The target is a DUF86 domain-containing protein from Burkholderia.

Target sequence: MVVAKSRQELCAFIADSIHMIVHGHIQGYDFSSFKVDPRAQDAVIYRLAVIGETANLLLKTYPVEIGRVEGLKRLLLLSNGMRNILIHQHWNISLRIVRETVVRDLHHLASHIDKLEASNR

Starting binder sequence: MTEEELTEYKSHNRILILIYDNQGEEAARKAVDEITADMSPEDRAEFKAIFEEELRKYKELKAQ

In silico complex, binder last:
Amino acid sequence: MVVAKSRQELCAFIADSIHMIVHGHIQGYDFSSFKVDPRAQDAVIYRLAVIGETANLLLKTYPVEIGRVEGLKRLLLLSNGMRNILIHQHWNISLRIVRETVVRDLHHLASHIDKLEASNR
Amino acid sequence: MTEEELTEYKSHNRILILIYDNQGEEAARKAVDEITADMSPEDRAEFKAIFEEELRKYKELKAQ
């Protein structure tokens, strides 16, 4: 029997993955240190790709619930778009944009996921 | 538009610029169309205007 992941499980996985990146993998790195640390790069890129895959599953499985949170669909679509770049063209990826996405942008996704989880409608 | 909304739109554009840089301008514009599909016409026009300006800046920076 195949058991579909619940909305709550998918949301928790994204939130946990953002936490791992922001408070673990990127913690203490500026761009110059990130650029020369392939271990940190791989950890961040992998987790971003996992976020994007999970975002796609959330879009496919819970489209009505996602539509109730303004802006969430856009963030999930962008997260999946980023995943597609990361897994297909990793040698051409701007590490500066990757780090800036993590440092400056992931909180938007986390905030919208929190709003979805707060909603019991 | 609020400062928070502008900040969020600018953050969306970082990923759209990444799409442009890796998959080309047509791919980036298709992504813009997809993510703005549910916006009001006014909001969509505003988002697109911001995207075009950020793309223009990126192209200038890249050319230097």

All structures and outcomes here are computed rather than measured, with each mutation's effect inferred from a model's assessment of the predicted interface.

## Round 1: I15F/N22A

The I15F/N22A variant is a poorer predicted binder than the starting design, which remains the incumbent. In the binder's first helix, I15 rests on target L78 and M82, while N22 lies against target I85 and makes a backbone hydrogen bond with Q89. The model cannot place the variant reliably, so crowding by phenylalanine and lost contact from alanine are only possible causes.

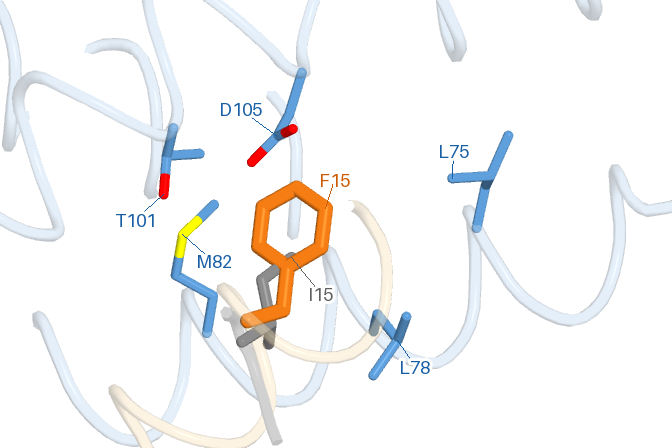
I15F near target L78, M82 and D105, with the old side chain gray, the new one orange and target residues blue. These views use one predicted model apiece and draw its polar contacts as dashes; the text follows the consensus of the predictions, so the two can differ.

## Round 2: Y9W/H12D

With Y9W/H12D, predicted affinity increases greatly, and the variant becomes the incumbent. Binder H12 lay against target L75 and L78; D12 keeps L78 and forms a salt bridge with target R74, as binder E8 now does too. W9 only grazes R74, where Y9 had no consistent contact. Pairing the arginine with carboxylates is the likelier explanation, though neither mutation is tested alone.

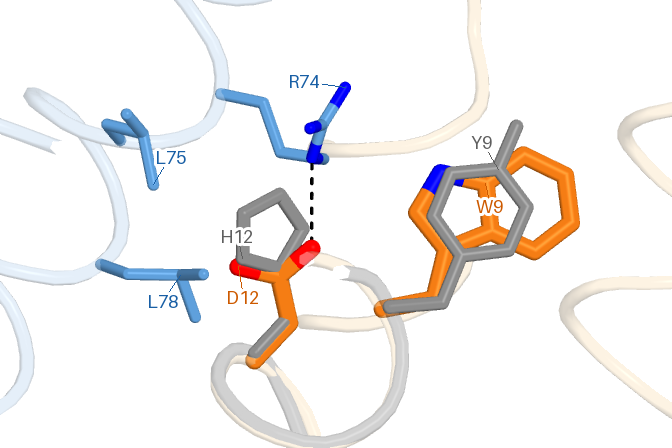
H12D and Y9W with target R74, L75 and L78.

## Round 3: E4Q/I35M

E4Q/I35M makes binding less likely, by the model, and is dropped. In the binder's second helix, I35 sits against target R74, L77 and L78, but M35 loses L77. A flexible, unbranched chain may fit here less snugly. Binder Q4 merely brushes target K115, and E4 had no lasting contact.

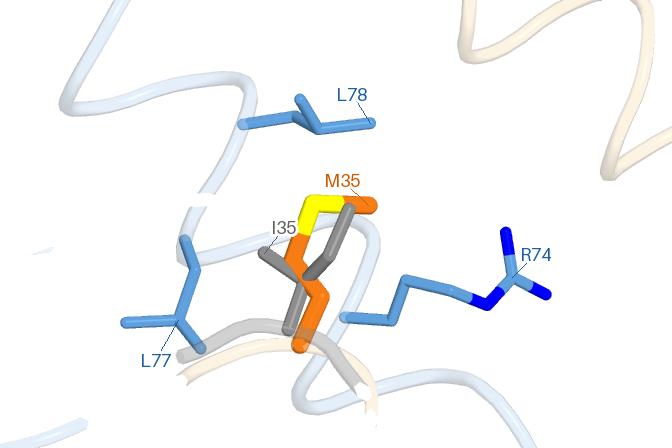
I35M with target R74, L77 and L78.

## Round 4: T7S

T7S leaves predicted affinity essentially unchanged, so the incumbent stays. Either residue only skims target H108, suggesting that threonine's methyl group contributes little. A salt bridge appears between binder E4 and target K115, without evident benefit.

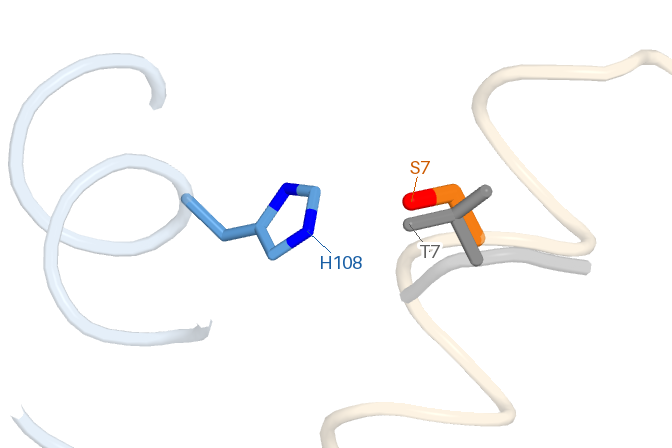
T7S beside target H108.

## Round 5: S11P/I15F/E34M

S11P/I15F/E34M gives a much poorer predicted binder and is discarded. Binder S11 hydrogen-bonds to target D105 and H108; proline loses both bonds and tends to distort a helix. The binder docks differently, with F15 extending to target I85, I93 and I97, and M34 leaving L77 for N84, I85 and H88. These new contacts evidently do not compensate.

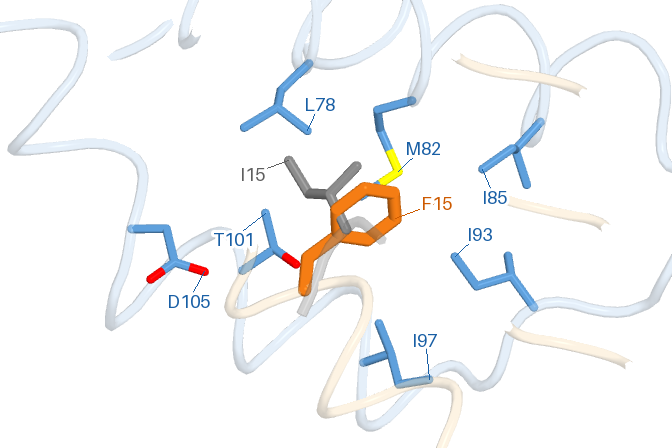
I15F among target L78, M82, I85, I93 and I97.

## Round 6: E5Y/S11V/D38W

Predicted affinity decreases sharply with E5Y/S11V/D38W, and the incumbent holds. No dependable arrangement emerges. Valine lacks the hydroxyl that binder S11 offers target D105 and H108, and tryptophan cannot replace the salt bridge from binder loop residue D38 to target K73. Those losses plausibly outweigh any relief from removing binder E5's charge near target E70.

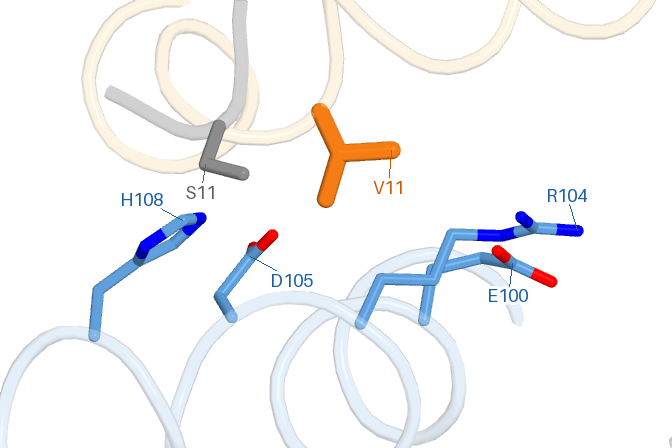
S11V, laid onto the earlier design's pose, near target R104, D105 and H108.

## Round 7: I35Q/F47S

By the model, I35Q/F47S is far less likely to bind, and it is set aside. Its placement is uncertain. Glutamine puts a polar amide where binder I35 met target L77 and L78. F47, in the binder's third helix, hardly reaches target R74, but replacing it with serine could weaken the binder's own fold.

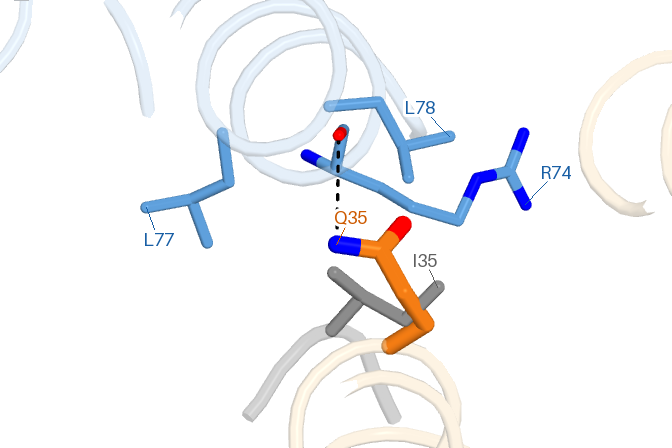
I35Q near target R74, L77 and L78.

## Round 8: E8Y/W9T/S11K

E8Y/W9T/S11K lowers predicted affinity steeply and is not kept. The complex is too uncertain to reveal new contacts. Binder E8 had bridged to target R74 and hydrogen-bonded to H112, while W9 made only glancing contact with R74. Tyrosine removes E8's charge, and lysine may be too long for serine's place beside target D105 and H108.

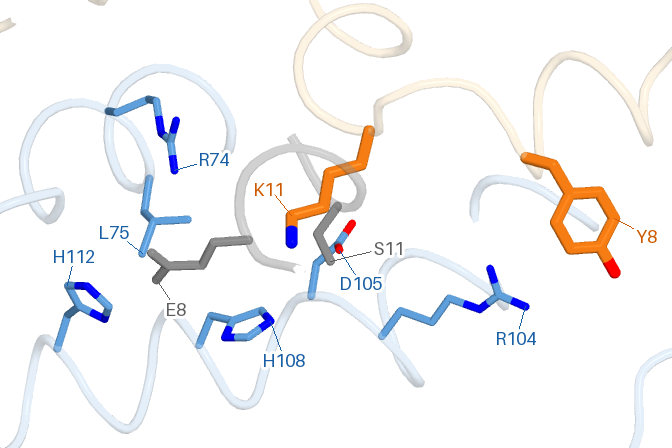
S11K and E8Y near target R74, D105, H108 and H112.

## Round 9: A31M

A31M yields a much better predicted binder, the new incumbent. Alanine, in the binder's second helix, made no steady contact, whereas methionine reaches target L77 and L78. This lone mutation earns the credit, probably because its long nonpolar chain fills vacant space against the leucines.

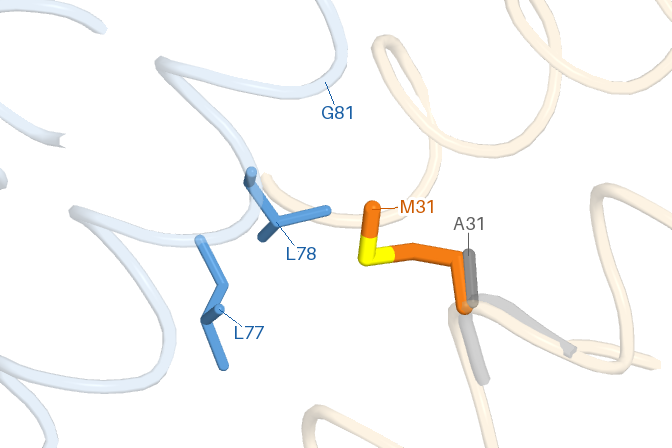
A31M with target L77, L78 and G81.

## Round 10: I15V/Q23L

Predicted affinity decreases with I15V/Q23L, leaving the incumbent in place. Binder V15 still meets target L78 and M82, and L23 lies on target I85 as Q23 did. The unchanged partners do not explain the decline.

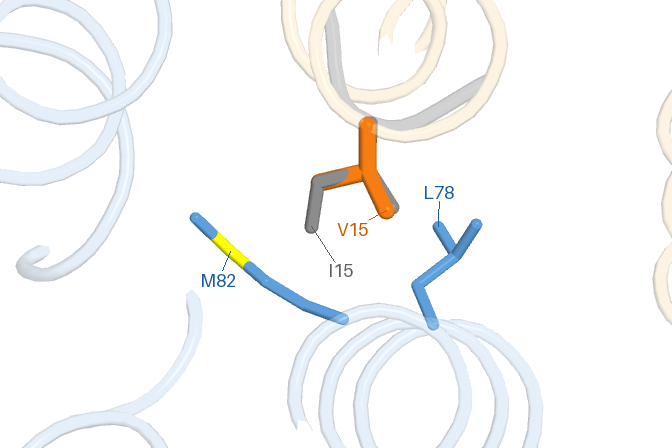
I15V with target L78 and M82.

## Round 11: E34R/I35T/F47I

The E34R/I35T/F47I variant is far less likely to bind, by the model, and is abandoned. Binder R34 leans on target L77 more than E34 did, and I47 loses the faint touch on R74. T35 keeps isoleucine's partners but brings a hydroxyl to a leucine surface, which may be costly. Binder S11 also loses its hydrogen bond to target H108, and L18 its contact with I93.

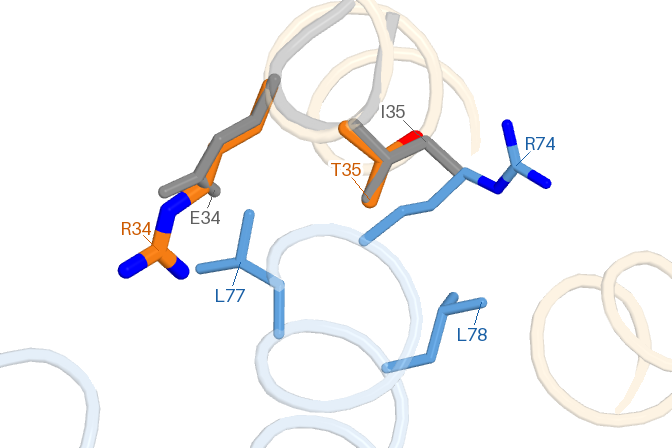
I35T and E34R with target R74, L77 and L78.

## Round 12: T7S/I15V/L18F

T7S/I15V/L18F increases predicted affinity and takes over as incumbent. Binder L18 touched target M82, I85, I93 and I97; F18 keeps these and adds L86 and V98. V15 retains target L78 but gives up M82, and S7 still skims H108. Since T7S was neutral alone and I15V was part of a losing pair, the ring's fuller fit in this hydrophobic pocket is the probable cause, though it is not isolated.

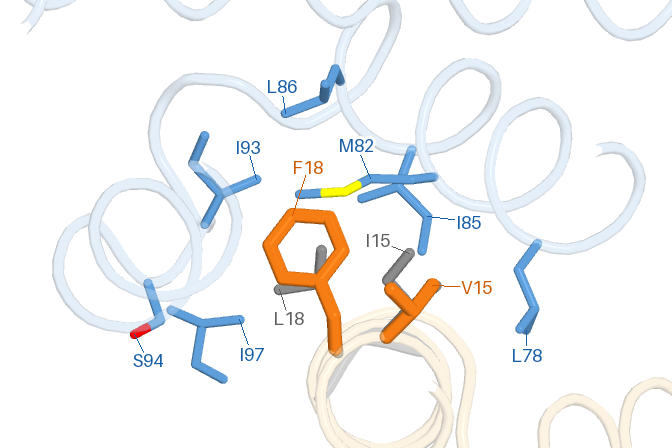
L18F and I15V with target L78, M82, I85, L86, I93 and I97.

## Round 13: D12V/V15L/N22W

D12V/V15L/N22W is a far poorer predicted binder and goes no further. The model finds no convincing way to dock it. Valine forfeits binder D12's salt bridge to target R74. Leucine may fit differently from V15 against target L78, and tryptophan may be too bulky where N22 met I85 and I93.

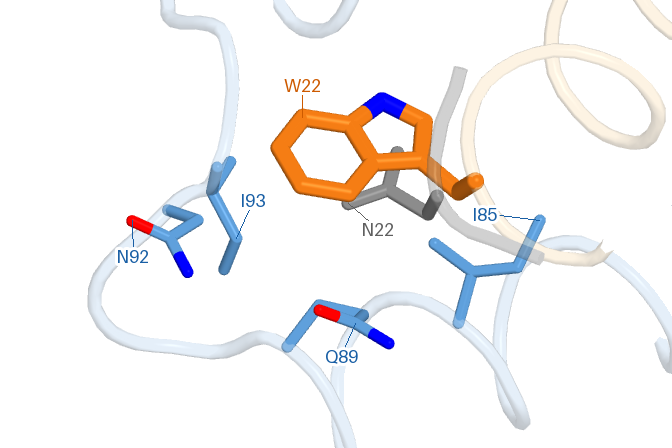
N22W near target I85, Q89, N92 and I93.

## Round 14: S11H/F18Q/Q23N

With S11H/F18Q/Q23N, predicted affinity decreases heavily, and the incumbent survives. The binding geometry is unresolved. Glutamine is a poor chemical match for the hydrophobic pocket that binder F18 filled, histidine is much larger than the hydrogen-bonding S11, and asparagine shortens the chain that reached target I85. Any of these could contribute.

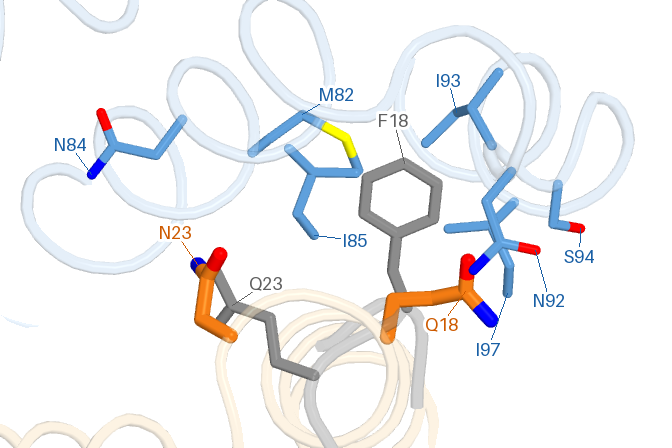
F18Q and Q23N near target M82, I85, I93 and I97.

## Round 15: E34K

E34K is about as likely to bind as the incumbent, by the model, and is not adopted. Both binder side chains lie against target L77. Indifference to charge reversal suggests that the contact depends on the side chain's carbon stem.

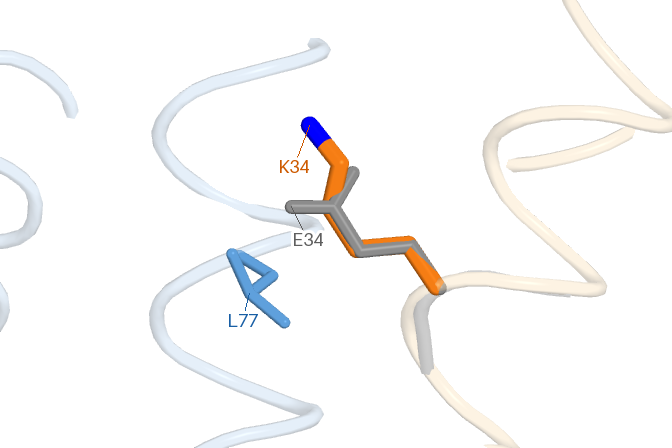
E34K beside target L77.

## Round 16: N22H/D43K

Predicted affinity holds roughly level with N22H/D43K, so nothing is carried forward. Binder H22 keeps asparagine's contacts with target I85 and I93, extends to Q89 and S94, and gains backbone hydrogen bonds with target Q89, N92 and S94. Binder position 43 has no steady target contact with either charge. The added bonds may only repay the cost of removing water from polar groups.

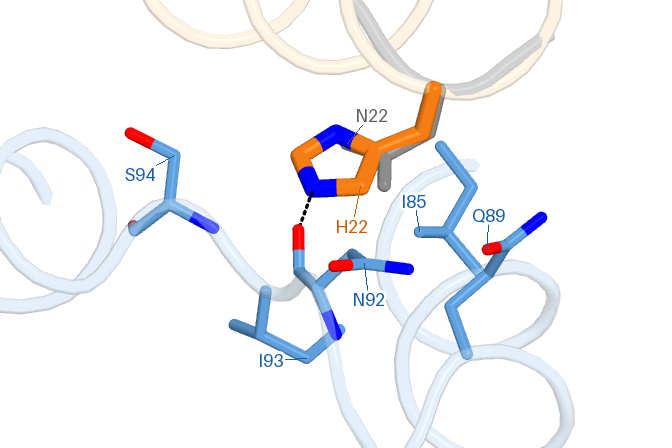
N22H with target I85, Q89, N92, I93 and S94.

## Round 17: N22H/E34K

N22H/E34K is neither a better nor a poorer predicted binder, and the incumbent remains. Binder H22 again hydrogen-bonds to the backbone of target N92 and S94, while K34 rests on L77 as glutamate did. With E34K neutral alone, histidine seems to add little by itself.

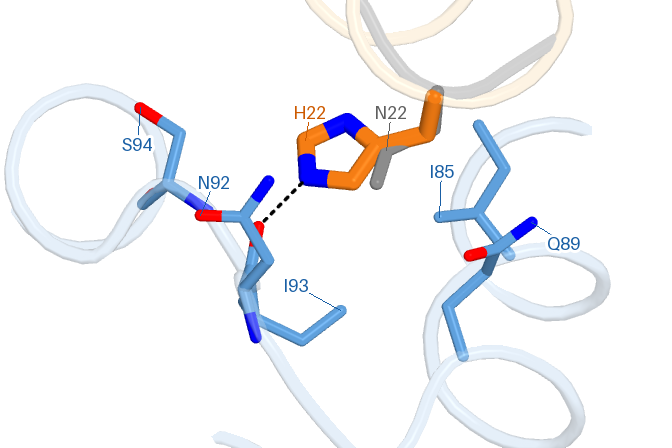
N22H beside target I85 and loop residues Q89, N92, I93 and S94.

## Round 18: N13A/N22H/I35V

Predicted affinity increases with N13A/N22H/I35V, which becomes the incumbent. Binder H22 bonds to the target loop as before, and V35 preserves isoleucine's contacts with target R74, L77 and L78. Binder F47 and Y58 now rest on target R74 and I97 respectively, while M31 loses L77. Position 13 has no steady target contact, but alanine may stabilize the binder's helix. Because N22H brought no gain earlier, the other mutations or the combination probably matter.

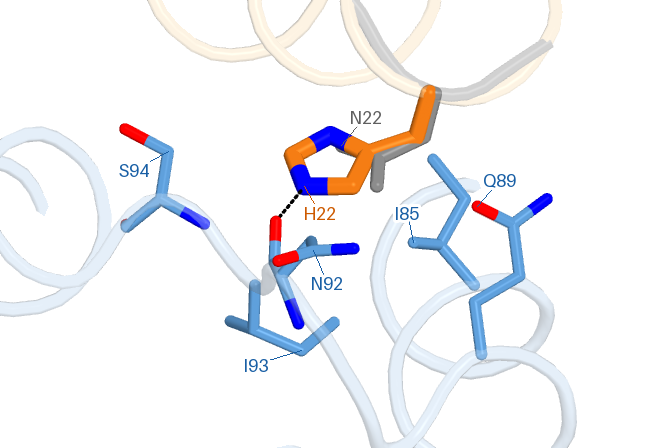
N22H with target I85, Q89, N92, I93 and S94.

## What the predictions favor

The best design comes from round 18 and is a much better predicted binder than the start. It carries T7S/Y9W/H12D/N13A/I15V/L18F/N22H/A31M/I35V.

Final binder sequence: MTEEELSEWKSDARVLIFIYDHQGEEAARKMVDEVTADMSPEDRAEFKAIFEEELRKYKELKAQ

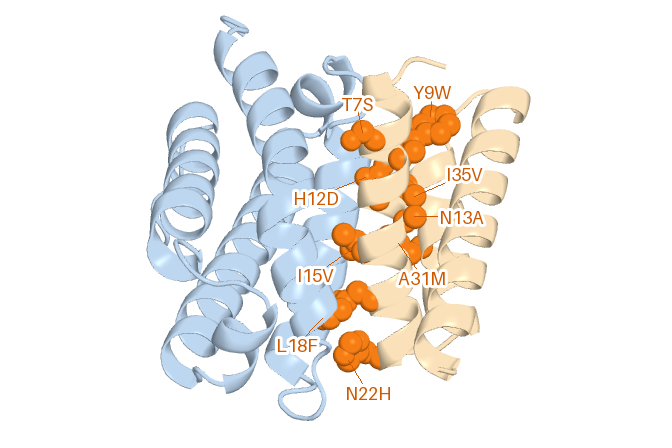
The whole final complex, with the target pale blue, the binder pale orange and side chains that differ from the start as orange spheres.

The predictions favor a hydrophobic center flanked by matched polar contacts. At binder position 18, an aromatic ring suits the pocket around target M82, I85, L86, I93, I97 and V98. Target L77 and L78 are best covered by methionine at binder position 31 and compact, branched, nonpolar valine or isoleucine at 15 and 35.

Around that center, the preferred designs have acidic binder residues at 8 and 12 facing target R74, and at 38 facing K73. Binder S11 supplies a small hydroxyl-bearing side chain to target D105 and H108, with binder R14 also pairing with D105. Asparagine or histidine at 22 suits the neighboring target loop, and position 34 accepts either charge.

The changes to avoid are replacing S11, removing those acids, putting polar groups at 18 or 35, and placing phenylalanine at 15 or tryptophan at 22. Each appeared only alongside other mutations, so these warnings are less certain than the predicted gain from A31M.